Interviewer: What surface does this minibinder cover on its target, peptidyl-prolyl cis-trans isomerase C? Here are the sequences.

Target: MSKAAARHILVATEAKCLDLKKQIENGTDFAELARKHSTCPSGKQGGALGTFGRGQMVPEFDQVVFSAPVGEVQMVQTQFGYHLVEVTHRAD

Starting binder: ESVEETLEEAYEEAKEEGYDEEAAREVLEWFRENLRRLRGQLRNRRSVRRMFYQMLLLVFPDSPPQRRRQR

Structure prediction before any mutation:
Amino acid sequence: MSKAAARHILVATEAKCLDLKKQIENGTDFAELARKHSTCPSGKQGGALGTFGRGQMVPEFDQVVFSAPVGEVQMVQTQFGYHLVEVTHRAD
Amino acid sequence: ESVEETLEEAYEEAKEEGYDEEAAREVLEWFRENLRRLRGQLRNRRSVRRMFYQMLLLVFPDSPPQRRRQR
């Protein structure tokens, strides 16, 4: 039932994550920063993760994706590092 | 049994289970490049396999073999 689409940027440190978040808040394109700075292969596609259901992602990420306002960039820490996450679509 | 060997086993297992091979390879390489930072979390075979699949599904949610309903 619940489906979401999101994009993310994964970096190794909180400091880098906060710096990129500030740049986004100041108007820098999320997808450009993902391509330039994300350690994750999804960075090549602007950080896009496609569409997924509740429970598919790691718990910390899943919680944010299914609760955060669409279009707001959130910071979340997982066992993989620090993510900037933006839900681009959510259907209940 | 090194962490590197266990990561390679997880990669091969994912391929045998039908996950997208290119996706699994990119995840394997991601772990190799980040291994120093992650080593404290990659303590045993079970945790390595779990984290491998969690990363694979996080980044490539379409990587699992597609299940089809019988028609």
């Amino acid at each position: 039932m619940s489906k979401a689409a999101a994009r993310h940027i994964l970096v190794a440190t909180e400091a880098k994550c906060l710096d990129l978040k500030k740049q986004i808040e100041n108007g820098t394109d999320f997808a450009e920063l993902a391509r330039k700075h994300s350690t994750c292969p999804s960075g090549k596609q602007g950080g896009a993760l496609g569409t997924f259901g509740r429970g598919q992602m790691v718990p910390e990420f899943d919680q944010v994706v299914f609760s955060a306002p669409v279009g707001e960039v959130q910071m979340v820490q997982t066992q993989f590092g620090y993510h900037l996450v933006e839900v681009t679509h959510r259907a209940d | 049994e090194s962490v590197e060997e266990t990561l390679e086993e997880a990669y091969e297992e994912a391929k045998e289970e039908g996950y997208d091979e290119e996706a699994a390879r990119e995840v394997l390489e991601w772990f190799r490049e980040n291994l120093r930072r992650l080593r404290g979390q990659l303590r045993n075979r079970r945790s390595v396999r779990r984290m491998f699949y969690q990363m694979l599904l996080l980044v490539f949610p379409d990587s699992p073999p597609q299940r089809r309903r019988q028609r």

Designer: It covers a largely hydrophobic patch including the target's Leu10, Cys40, Pro41, Met57 and Phe80, bordered by polar Thr39, Lys44 and Gln79. The binder meets it with its second and third helices and the following loop. Every structure and outcome here is computed, and none has been checked by experiment.

Interviewer: Each variant changes the binder and is compared with the running best, initially the starting design. What does Phe31→Val do? That ring, in helix 2, only grazes the target's Phe80.

Designer: The variant ranks worse. Val31 makes no lasting contact, and the binder's Arg50 loses its hydrogen bond to the target's Gln79. The ring may help support neighboring side chains.

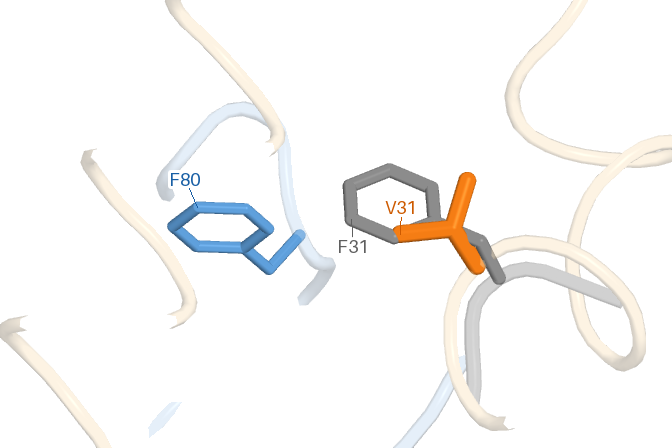
Phe31→Val near the target's Phe80, with the old side chain gray, the new one orange and target residues blue. Here and below, any dashes link polar atoms that lie close in one sampled model; the text counts only contacts that most of the models share.

Interviewer: What about Trp30→Phe, Met51→Trp and Met55→Tyr together? Trp30 lies against the target's Leu10, Thr39 and Phe80 and hydrogen-bonds to Thr39. Both methionines, in helix 3, touch Phe80, and Met51 also meets Gln79.

Designer: Predicted binding is far weaker, and no reliable arrangement of the complex emerges. Two bulky rings might crowd Phe80, though no single change can be blamed.

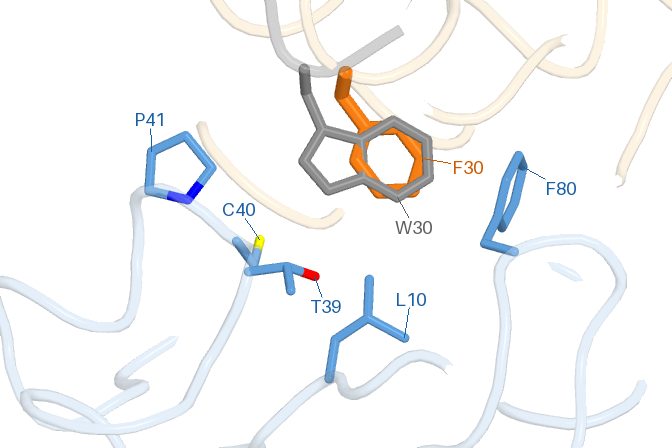
Trp30→Phe beside the target's Leu10, Thr39, Pro41 and Phe80.

Interviewer: And Leu38→Lys, Arg50→Ile and Met51→Leu? Leu38, in helix 2, brushes the target's Gln79 and Phe80, Met51 rests on both, and Arg50, in helix 3, hydrogen-bonds to Gln79.

Designer: This ranks far worse, with the binder's placement uncertain. Isoleucine cannot supply arginine's hydrogen bond, which may contribute, but all three changes disturb the same area.

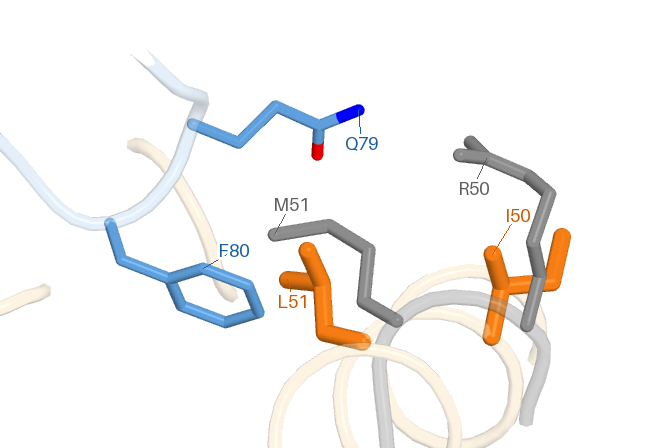
Met51→Leu and Arg50→Ile near the target's Gln79 and Phe80.

Interviewer: How do Phe31→Tyr, Arg50→His and Phe60→Ile fare? Phe31 skims the target's Phe80, Arg50 bonds to Gln79, and Phe60, in the loop, leans on the target's Pro41.

Designer: The variant is predicted to bind more weakly. Tyr31 still skims Phe80, but His50 has no stable partner and Ile60 only brushes the target's Leu49. The target's Cys40 touches the binder's Met55 instead of Val59. Losing both the hydrogen bond and the ring against proline plausibly explains the decline.

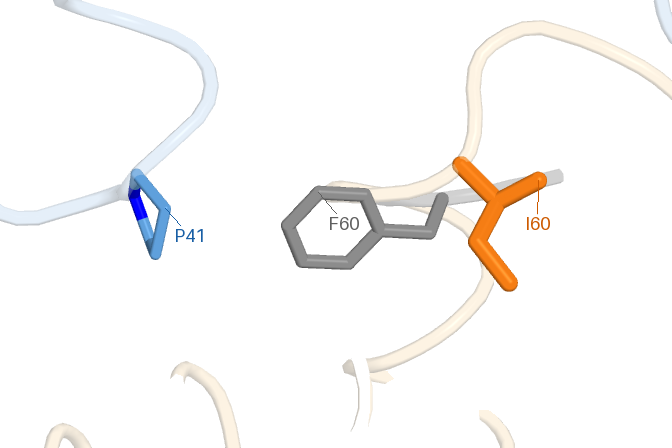
Phe60→Ile beside the target's Pro41.

Interviewer: Take Glu26→Asp alone. This helix 2 glutamate touches the target's Pro41 and forms a salt bridge with its Lys44.

Designer: It ranks about the same, so the running best stands. The shorter Asp26 keeps Pro41 but loses the salt bridge, which suggests that pairing adds little. The binder's Pro61 gains contact with the target's Met57, while Val59 leaves Cys40.

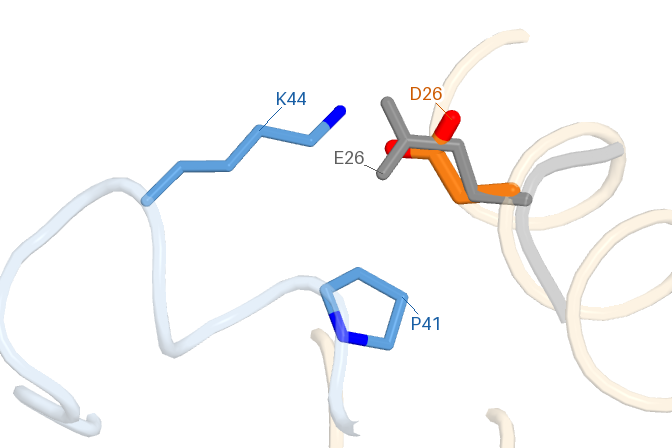
Glu26→Asp with the target's Pro41 and Lys44.

Interviewer: What of Glu26→Val, Gln41→Lys and Met55→Ser? Glu26 meets the target's Pro41 and Lys44, and Met55 its Phe80. The binder's Gln41, in helix 2, rests on the target's Gln79 and hydrogen-bonds to its backbone.

Designer: Predicted binding is much weaker, with no dependable structure to inspect. Small, polar serine could leave Phe80 poorly covered, but the changes cannot be separated.

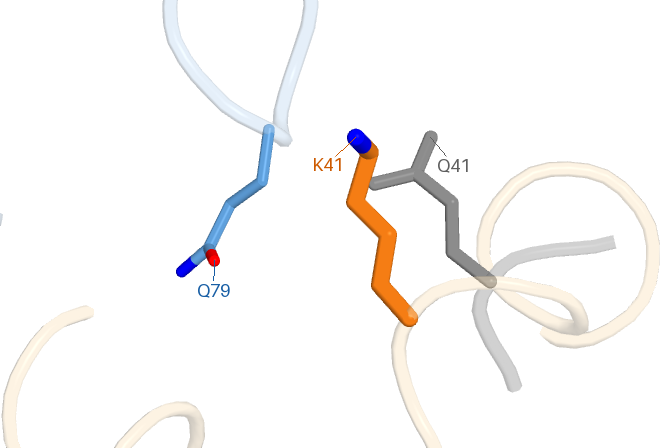
Gln41→Lys next to the target's Gln79.

Interviewer: Consider Glu26→Gln, Arg50→Met and Met55→Val. The old residues engage the target's Pro41 and Lys44, Gln79, and Phe80, respectively.

Designer: That combination ranks far worse, and how it docks is unclear. Methionine lacks arginine's hydrogen-bond donors, and valine is short and a poor helix former. Either could matter.

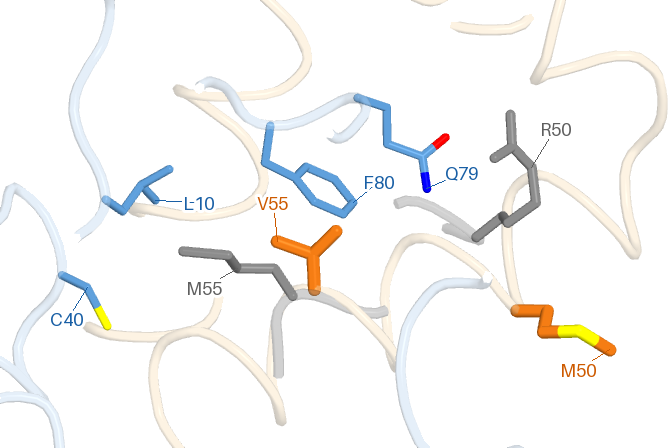
Met55→Val and Arg50→Met with the target's Leu10, Cys40, Gln79 and Phe80.

Interviewer: What if Glu26→Asp comes with Asp62→Glu and Arg68→Leu? Glu26 contacts the target's Pro41 and Lys44, while the two loop residues have no regular partner.

Designer: This is predicted to bind more tightly and becomes the running best. Asp26 keeps Pro41, Glu62 just reaches the target's Gly50, Thr51 and Gln56, and Leu68 stays clear. The binder's Met55 gains Cys40, and its Pro61 gains Met57. Since Asp26 alone is neutral, the loop changes probably contribute, though their own contacts explain little.

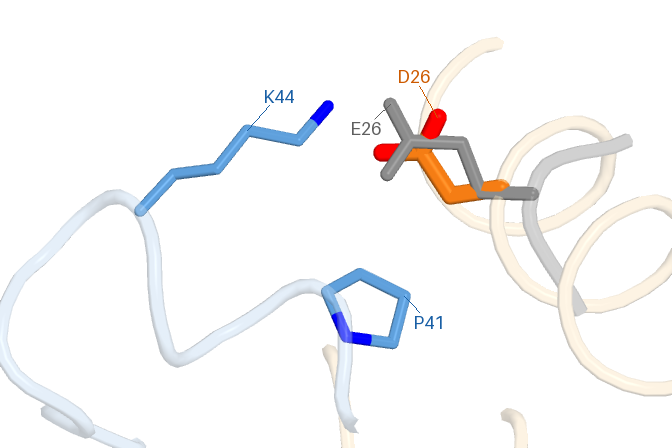
Glu26→Asp beside the target's Pro41 and Lys44.

Interviewer: From there, what do Asp26→Thr, Phe31→Arg and Arg50→Glu do? Asp26 touches the target's Pro41, Phe31 grazes Phe80, and Arg50 bonds to Gln79.

Designer: The variant ranks far worse and yields no trustworthy complex. Swapping a hydrophobic ring for a charge while reversing another charge might unsettle the helices, but that is conjecture.

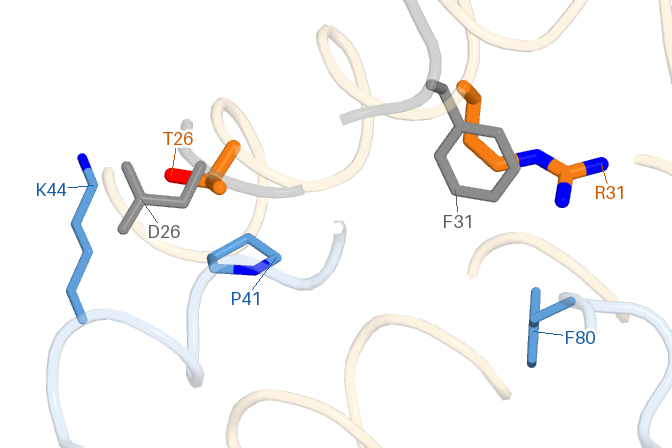
Asp26→Thr and Phe31→Arg with the target's Pro41, Lys44 and Phe80.

Interviewer: And Leu38→Ile, Pro61→Ala and Glu62→Lys? Leu38 brushes the target's Gln79, and Glu62 its Gly50, Thr51 and Gln56. Pro61 sits against the target's Leu49, Phe52 and Met57, with a backbone hydrogen bond to Gln56.

Designer: Predicted binding is essentially unchanged, and the running best stays. Ile38 still brushes Gln79, and Lys62 has no consistent contact. Ala61 keeps Leu49 and Phe52 and bonds backbone to backbone with Leu49, perhaps compensating: alanine has the amide hydrogen that proline lacks.

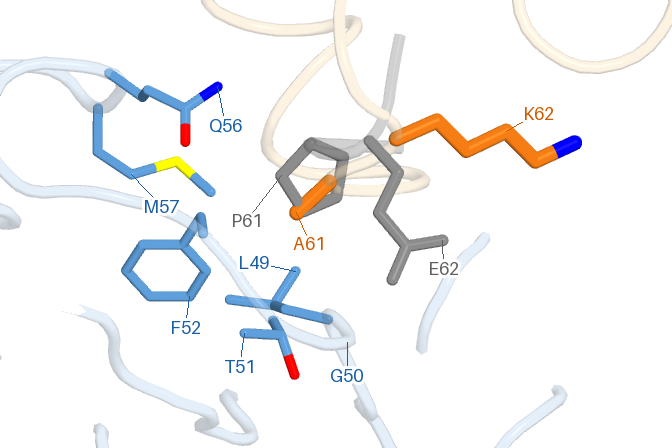
Pro61→Ala and Glu62→Lys near the target's Leu49, Phe52, Gln56 and Met57.

Interviewer: How about Glu1→Gln, Val59→Ala and Pro64→Ile? Only Val59, at the end of helix 3, has a steady contact, with the target's Pro41.

Designer: It ranks better, and all three carry forward. Gln1 and Ile64 remain off the interface, while Ala59 lightly touches the target's Cys40, Pro41, Ser42 and Leu49. The binder's Phe60 now settles against Pro41. A smaller neighbor may give it room, although Ala59's effect is not isolated.

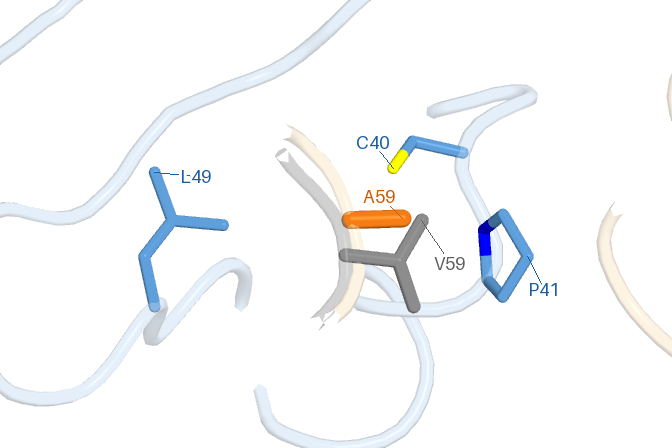
Val59→Ala among the target's Cys40, Pro41 and Leu49.

Interviewer: What happens with Trp30→Met alone? The tryptophan covers the target's Leu10, Thr39 and Phe80, and hydrogen-bonds to Thr39.

Designer: The ranking hardly moves, so Trp30 stays. Met30 lies against the target's Pro41 instead. The binder's Phe31 closes on Phe80 and its Arg37 bonds to Thr39, while Met55 loses Cys40 and Leu58 loses Phe80. Neighbors apparently take over some of tryptophan's roles.

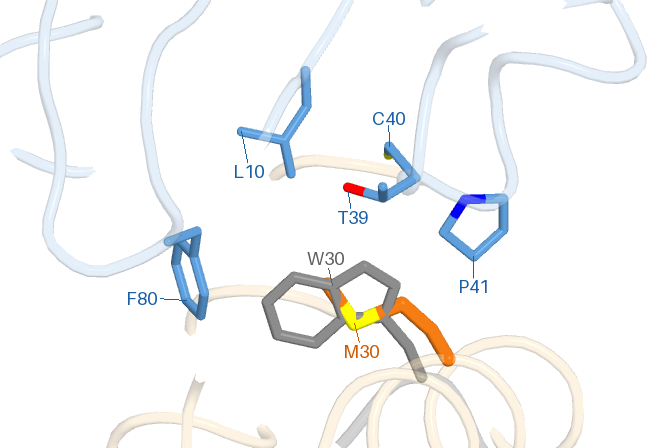
Trp30→Met with the target's Leu10, Thr39, Pro41 and Phe80.

Interviewer: What about Arg37→Lys, Gln41→Asp and Phe60→Met? Arg37, in helix 2, touches the target's Ala12 and hydrogen-bonds to Phe80's backbone. Gln41 bonds to the backbone of Gln79, and Phe60 rests on the target's Pro41.

Designer: This is predicted to bind far more weakly. The binder shifts, leaving Lys37 grazing Ala12, Met60 grazing Leu49 and Asp41 unpartnered. Its Arg50 and Pro61 also lose their hydrogen bonds. New contacts, including a salt bridge from Asp26 to the target's Lys44, seem unable to offset so many lost anchors.

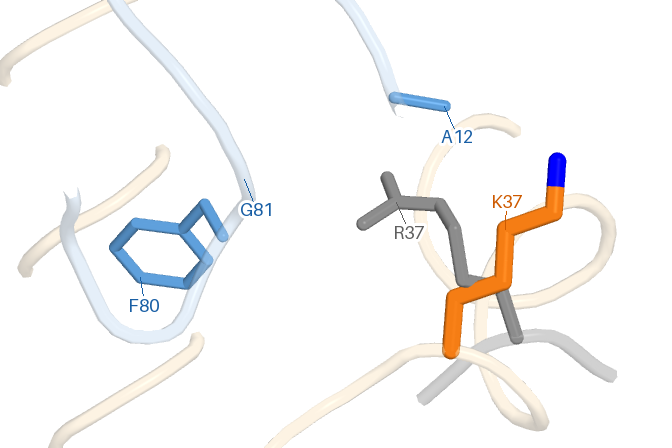
Arg37→Lys near the target's Ala12, Phe80 and Gly81.

Interviewer: And Gln41→Leu by itself, replacing the side chain that bonds to the backbone of the target's Gln79?

Designer: Predicted binding is stronger, making this the running best. Leu41 gives up the hydrogen bond and nestles against Gln79. Leucine probably suits the nonpolar part of that glutamine, and it costs less to remove from water than an amide.

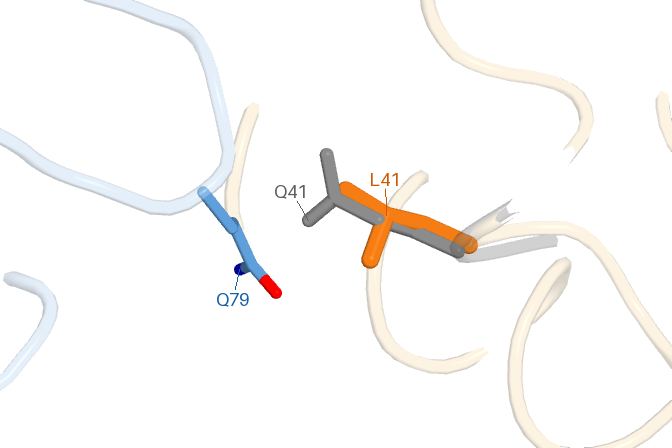
Gln41→Leu beside the target's Gln79.

Interviewer: How do Phe31→Asn, Leu38→Ile and Arg50→Leu compare? Phe31 and Leu38 lightly touch the target's Phe80 and Gln79, respectively, and Arg50 bonds to Gln79.

Designer: They rank far worse. No new residue holds a contact. The binder's Trp30 also loses Leu10 and a hydrogen bond to Thr39, and Met55 loses Cys40. Ile38 appears in a neutral variant too, so suspicion falls mainly on the other two changes.

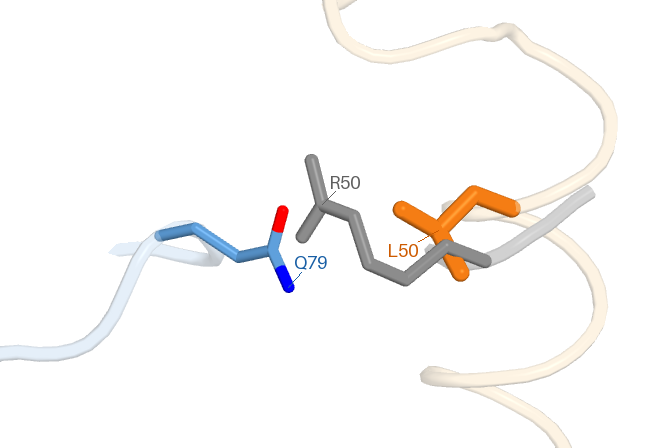
Arg50→Leu next to the target's Gln79.

Interviewer: What does Met55→Phe do? The methionine lies against the target's Cys40 and Phe80.

Designer: The variant is predicted to bind more tightly and is kept. Phe55 retains both contacts and adds the target's Leu10 and Pro41, while the binder's Leu58 trades the target's His8 for His83. The broad, nonpolar ring likely fills this hydrophobic area more completely.

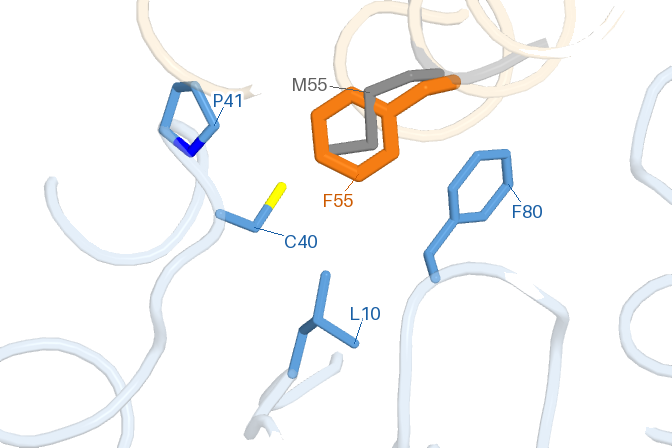
Met55→Phe among the target's Leu10, Cys40, Pro41 and Phe80.

Interviewer: Which design is best overall?

Designer: That one, which ranks far better than the start and has a confidently predicted interface. It carries Glu1→Gln, Glu26→Asp, Gln41→Leu, Met55→Phe, Val59→Ala, Asp62→Glu, Pro64→Ile and Arg68→Leu.

Final binder: QSVEETLEEAYEEAKEEGYDEEAARDVLEWFRENLRRLRGLLRNRRSVRRMFYQFLLLAFPESIPQRLRQR

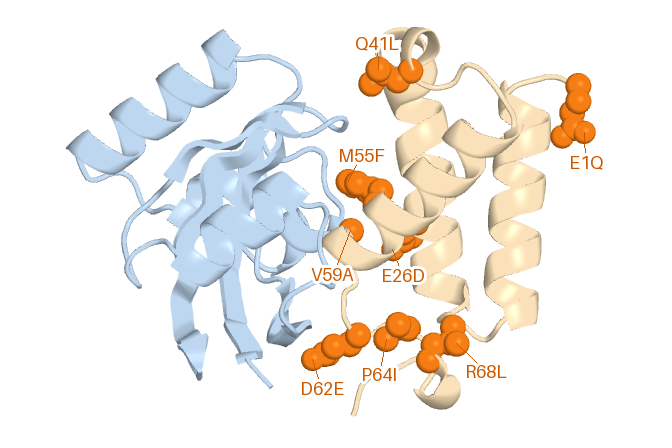
The final complex, with the target pale blue, the binder pale orange and side chains that differ from the start as orange spheres.

Interviewer: So what does this target want from a binder?

Designer: The predictions favor a hydrophobic center around the target's Phe80, supplied by the binder's Phe55, Met51, Leu58 and Trp30, with methionine tolerated at 30. They favor leucine at binder position 41, against the target's Gln79. At the rim, Arg50 and Gln54 hydrogen-bond to Gln79, and Arg37 to Phe80's backbone. The binder's Phe60 covers the target's Pro41, possibly helped by a small residue at 59, and proline or alanine at 61 meets the target's Leu49 and Phe52. The salt bridge to Lys44 looks optional.

The predictions argue against shrinking the binder's Phe31 to valine, despite its slight contact. Replacing Arg50, Arg37 or Phe60, putting serine or valine at 55, or putting a charge at 41 also looks risky, though those changes only ever appear alongside others.